# Design review: a minibinder against a Spirochaeta aurantia protein

The target is the uncharacterized 12.7 kDa protein in the trpE 5' region of Spirochaeta aurantia. The binder has 73 residues and meets it with two helices.

Target sequence: MATDASYAAFVVDQAGPRLRVRVGRMFGEYALYVDEKVVGFLCDNRTLLKPTDAGREFFENPEIGHPYPGAKDYWVADDVVEEAPRFQDLLRVTAAALPAPKPRKAKTKTPGAQP

Starting binder: QSLAFLNFDYMENSIVDFYEGKQREYEAEFNAKSAGASPAERARYLAEYNKKLAALDKEVLRRLFEAEKKAQQ

The target's site includes strand residues R22, R25, M26, Y33, V38 and F41, along with loops carrying F27, K50, Y68 to K72, and L98 to R104. The binder's first helix supplies most of the starting contacts, while its second rests against target F27 and Y68.

All structures and effects on binding here are computed, so they are plausible guesses rather than measurements. Each design is built on, and compared with, the baseline, meaning the best design so far.

## F8->Y/R24->K

The F8->Y/R24->K variant is predicted to bind about as tightly as the starting baseline. Binder Y8 still lies against target K72 and adds a hydrogen bond to target Y68, while lysine at binder position 24 keeps a positive charge near target R22. Contacts elsewhere are both gained and lost, and the baseline stays.

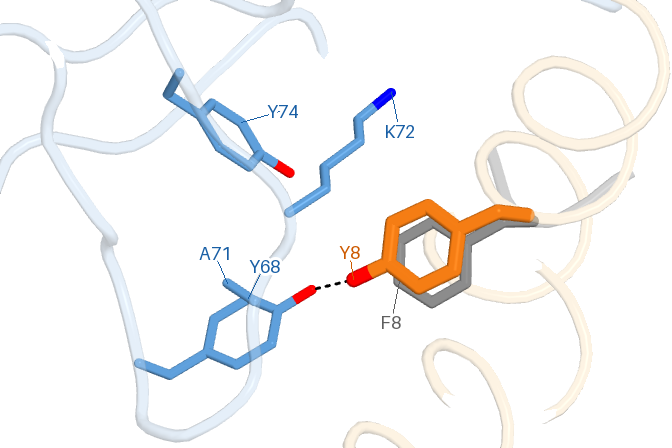
F8->Y near target Y68, K72 and Y74, with the old side chain gray, the new one orange and target residues blue. Only one of the repeated predictions is pictured each time, with dashes for its possible hydrogen bonds; the description keeps to bonds found in a majority of the models.

## N13->V/L64->Y

For N13->V/L64->Y, the predicted strength of binding probably shrinks. Valine cannot make binder N13's hydrogen bonds to the backbone of target E36 and V38, and in a shifted pose it meets target P99, P101 and K102. Binder Y64 adds contact with target M26 and F41. Either mutation could cause the shift, and neither is kept.

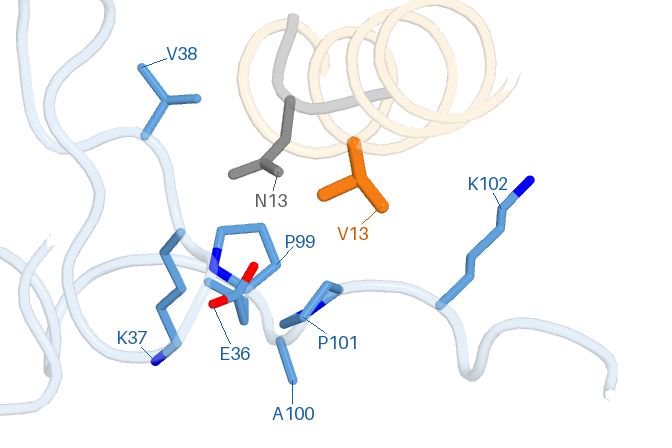
N13->V with target E36, V38, P99, P101 and K102.

## S14->Y/Y19->M

Consider S14->Y/Y19->M, which worsens modelled binding. Binder position 14 finds no lasting partner before or after. Binder M19 still touches target M26 and F27, but lacks the tyrosine's contact with target R25 and its hydrogen bond to the F27 backbone. Those losses may contribute, and the pair is dropped.

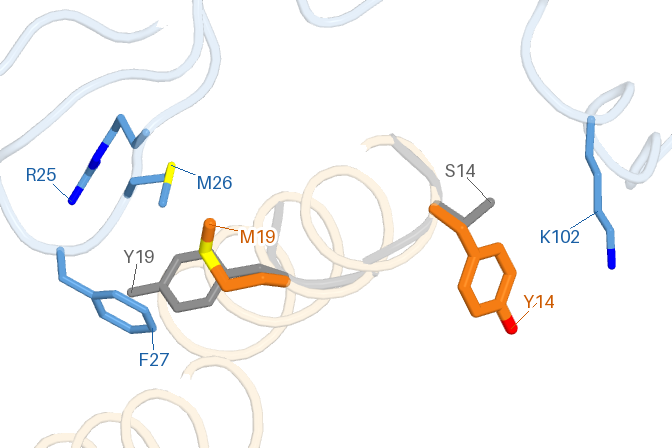
S14->Y/Y19->M with target R25, M26, F27 and K102.

## D17->Q/Y19->L

With D17->Q/Y19->L, the binder is expected to bind about as tightly. Binder Q17 rests on target Y33 and hydrogen-bonds to target R104, where D17 bonded to Y33. Binder L19 loses the same contacts as methionine, but binder Q23 now bonds to the backbone of both target R25 and F27. Such gains may offset the missing tyrosine. The baseline is unchanged.

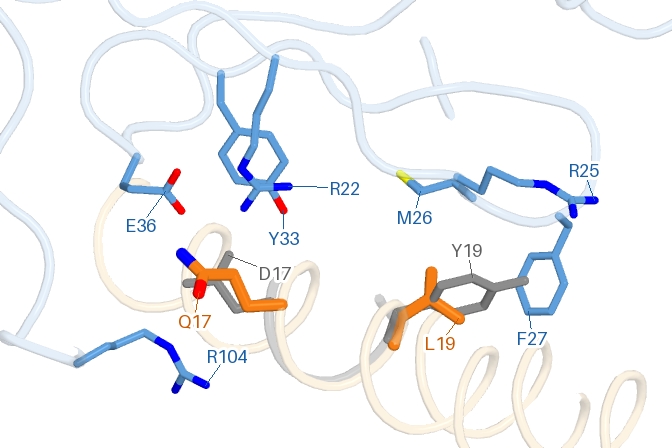
D17->Q/Y19->L with target R25, M26, F27, Y33 and R104.

## D17->N/R24->Q

Our model estimates that D17->N/R24->Q boosts binding. Binder N17 preserves the hydrogen bond to target Y33. Binder Q24 makes no stable contact, but removes the positive charge beside target R22, which the earlier lysine retained. Relief of repulsion is a plausible cause, although N17 may also contribute. This design becomes the baseline.

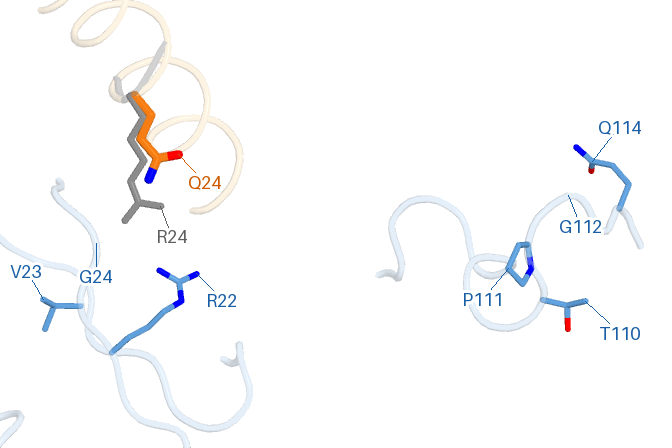
R24->Q with target R22, V23, G24 and Q114.

## D9->Y/V16->M

The D9->Y/V16->M variant is predicted to bind less tightly than the baseline. Binder Y9 lies against target K50, Y74 and L98, but gives up the aspartate's salt bridges to target K50 and K72. Binder M16 keeps target M26 and V38 and loses F41. Either lost polar pairing or poorer hydrophobic fit could be responsible, and both mutations are discarded.

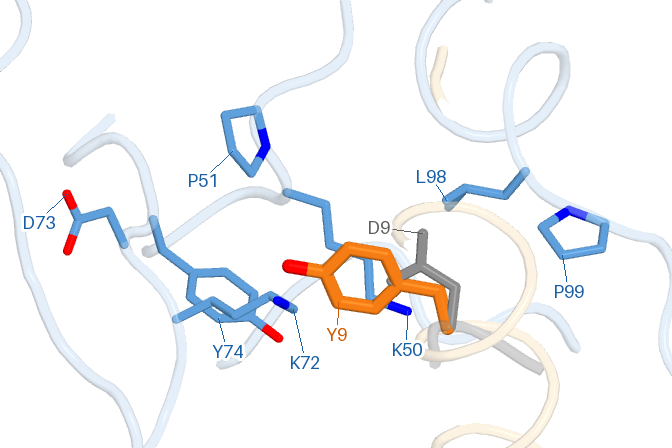
D9->Y with target K50, K72, Y74 and L98.

## Y10->L/N13->F

For Y10->L/N13->F, computed binding strength falls sharply. Binder L10 holds target P99 but no longer reaches P101 or K102. Binder F13 touches target Y33, E36, V38 and P101, at the cost of the hydrogen bond to the V38 backbone. Together with the valine design, this suggests that position 13 suits a polar group able to satisfy target backbone. The baseline stands.

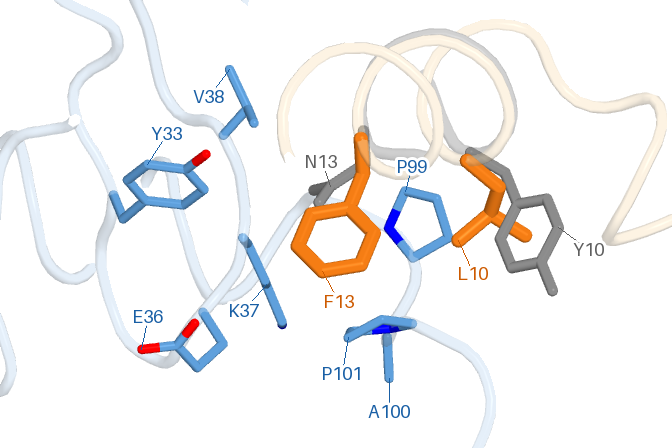
Y10->L/N13->F with target Y33, E36, V38, P99 and P101.

## E12->W/E68->D

Consider E12->W/E68->D, which greatly worsens predicted binding. In the baseline, binder E12 forms a salt bridge with target K50 and hydrogen bonds with target Y68 and Y74, whereas binder E68 only grazes target G70. The variant cannot be placed reliably, so its contacts are unknown. Loss of the E12 network is the likelier cause, and the pair is rejected.

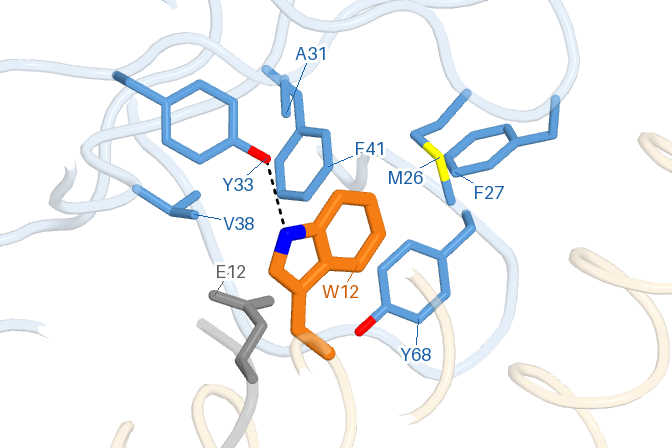
E12->W with target M26, V38, F41 and Y68.

## V16->F/L64->V

With V16->F/L64->V, the binder is expected to bind far less tightly. Binder F16 adds target F27 and Y68 to the valine's partners M26, V38 and F41, while the shorter binder V64 loses target F27. Binder E12, N17 and Y19 also shed contacts, suggesting that the ring crowds the interface. Neither mutation carries forward.

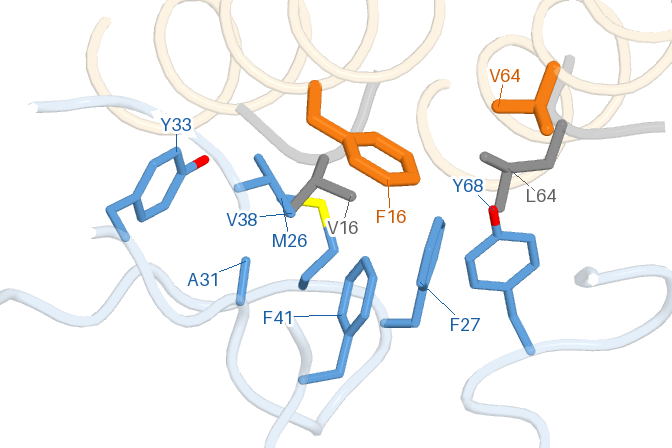
V16->F/L64->V with target M26, F27, V38, F41 and Y68.

## Q1->R/N17->Y

Our model estimates that Q1->R/N17->Y leaves binding about the same. Binder R1 turns a contact with target D53 into a salt bridge. Binder Y17 exchanges the hydrogen bond to target Y33 for packing against target Y33, E36 and R104 and hydrogen bonds to E36. The contacts do not explain the absence of a gain, and the baseline remains.

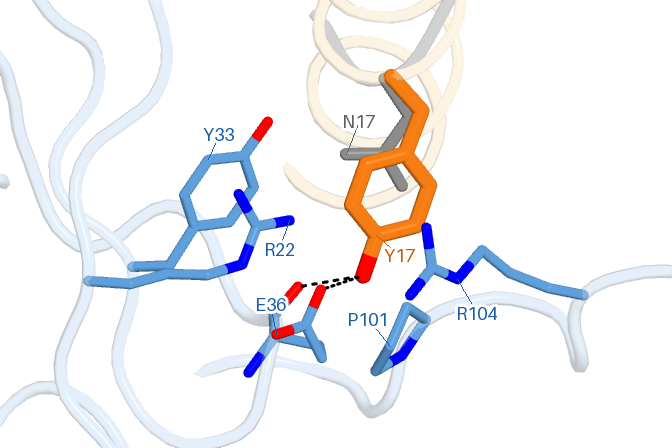
N17->Y with target Y33, E36 and R104.

## D9->Q/E68->Q

The D9->Q/E68->Q variant is predicted to bind more tightly than the baseline. Binder Q9 replaces the salt bridges with a hydrogen bond to target K50 and stays against target L98 and P99. On the second helix, binder Q68 now bonds to the backbone of target G70 and leans on target K72. An amide can donate a hydrogen bond where a carboxylate cannot, which may help here. Both mutations join the baseline.

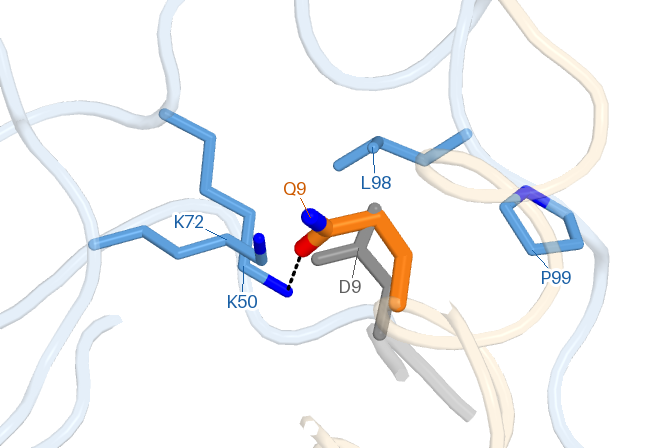
D9->Q with target K50, K72, L98 and P99.

## L6->M/Q23->I

For L6->M/Q23->I, the predicted strength of binding persists. Binder M6 settles against target L98 and P99, where leucine only brushed the loop, and binder I23 keeps the contact with target R25. Binder Q1 loses contacts with target T52 and D53, perhaps cancelling any benefit. The pair is not adopted.

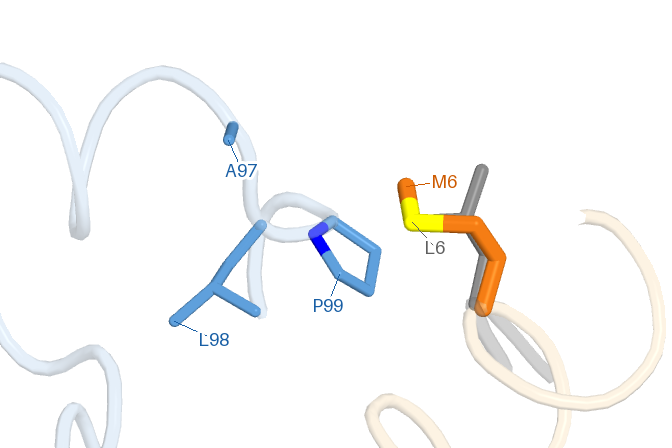
L6->M with target A97, L98 and P99.

## S14->Q/N17->Y

Consider S14->Q/N17->Y, which improves modelled binding. Binder S14 scarcely reaches target K102, but the longer glutamine lies against it and bonds to its backbone. Binder Y17 trades hydrogen bonds to target Y33 and R104 for packing against those residues and P101, plus bonds to target E36. Y17 brought no net gain alongside Q1->R, so the benefit may depend on Q14 or on the changed background. This design is the new baseline.

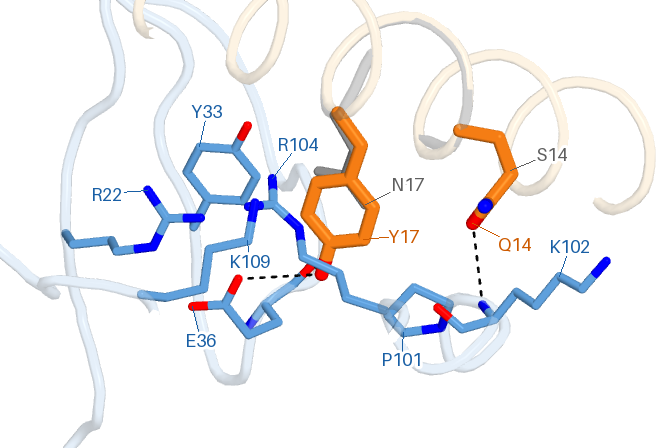
S14->Q/N17->Y with target Y33, E36, P101, K102 and R104.

## Y17->R/Y19->Q

With Y17->R/Y19->Q, the binder is expected to bind much less tightly. Binder R17 loses the tyrosine's packing and hydrogen bonds and puts a positive charge near target R104. Binder Q19 stays on target M26 and F27, with its hydrogen bond moving to the target R25 backbone. Repulsion and lost aromatic surface plausibly both matter, and the baseline holds.

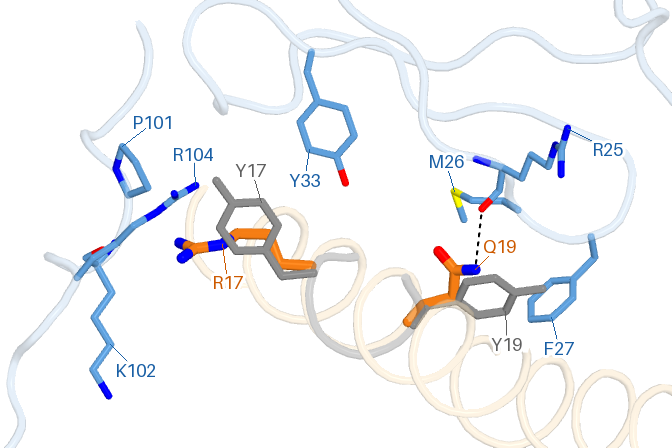
Y17->R/Y19->Q with target R25, M26, F27, Y33 and R104.

## Q1->H/V16->N

Our model estimates that Q1->H/V16->N greatly diminishes binding. Binder H1 lets go of target T52 and D53. Binder N16 loses target F41 and sets a polar amide against target M26 and V38, where shedding its water is probably costly. Both mutations are left out.

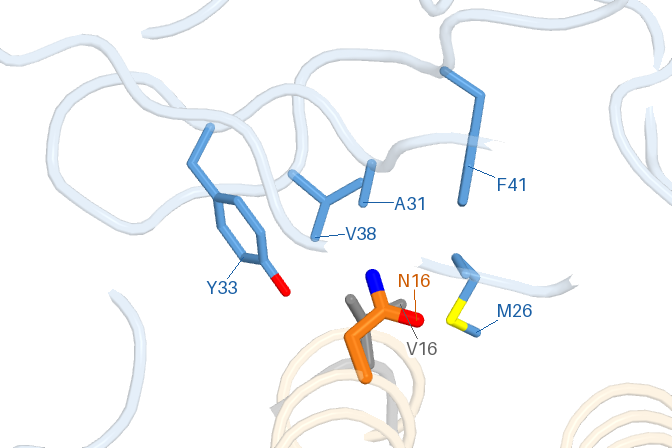
V16->N with target M26, V38 and F41.

## Y10->W/Y17->Q

The Y10->W/Y17->Q variant is predicted to bind less tightly than the baseline, though with some doubt. Binder W10 trades target P101 for K102 and bonds to the target A100 backbone. Binder Q17 gains a hydrogen bond to target R104 but loses target P101 and the bond to the E36 side chain. Reduced cover over P101 may matter, and the baseline is retained.

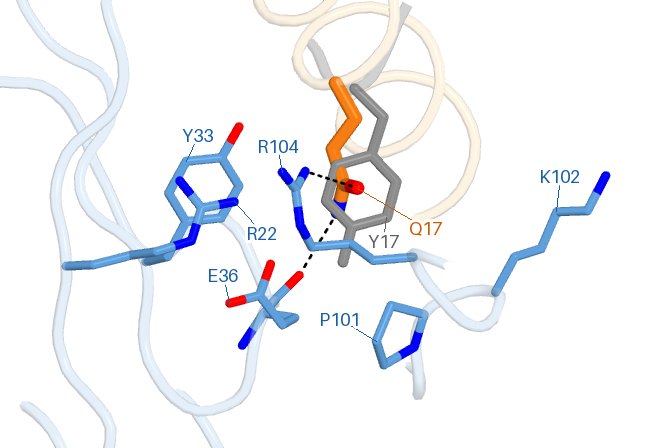
Y17->Q with target Y33, E36, P101 and R104.

## Q1->H/Q9->D

For Q1->H/Q9->D, computed binding strength shrinks. Binder D9 recovers its salt bridges to target K50 and K72, while binder H1 again loses target T52 and D53. The result could reflect a loosened N-terminus, a preference for glutamine at position 9, or both. Neither mutation is kept.

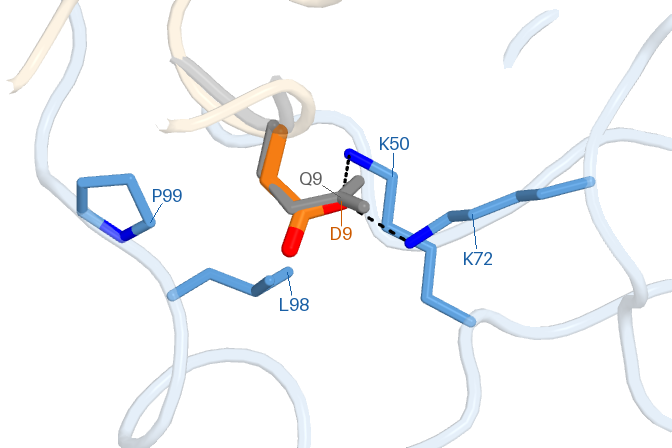
Q9->D with target K50, K72, L98 and P99.

## D9->Q/S14->Q/D17->Y/R24->Q/E68->Q

The best design overall is the baseline reached with S14->Q/N17->Y, which also inherits R24->Q and D9->Q/E68->Q. It is predicted to bind far better than the start, with a confidently modelled interface.

Final binder: QSLAFLNFQYMENQIVYFYEGKQQEYEAEFNAKSAGASPAERARYLAEYNKKLAALDKEVLRRLFEAQKKAQQ

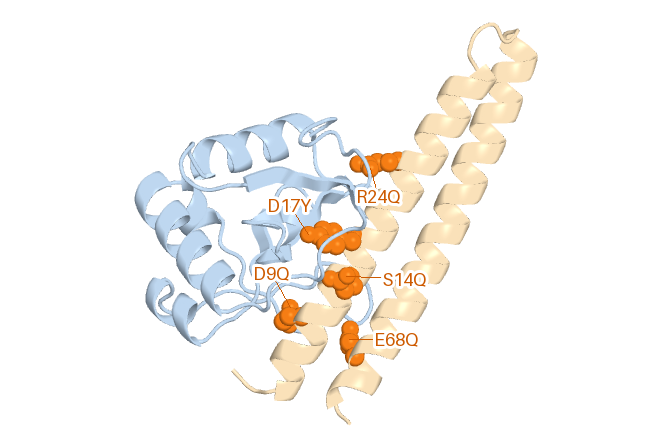
The whole final complex, with the target pale blue, the binder pale orange and side chains that differ from the start as orange spheres.

## What this target wants from a binder

Because the mutations come in pairs, preferences at single positions are inferences. At the center, the predictions favor a compact hydrophobic side chain, binder V16, against target M26, V38 and F41. Beside it they favor polar anchors: binder E12 for target K50, Y68 and Y74, and binder N13 for the backbone of target E36 and V38.

Around that center, they favor tyrosine at binder position 17, against target Y33, E36 and P101, and at 19, against target R25 to F27, although leucine at 19 is tolerated in one pairing. Binder V60, L61 and L64 provide hydrophobic cover for target F27. Glutamines at binder positions 1, 9, 14 and 68 supply hydrogen bonds to target D53, K50, K102 and G70, respectively.

The predictions disfavor positive charge at binder positions 17 and 24, which face target arginines. They also disfavor larger or polar residues at 16, hydrophobic replacements at 12 and 13, and possibly histidine at 1 and tyrosine at 9. Extra contact from a bulky side chain is not enough to improve predicted binding when the central fit or its hydrogen bonds are lost.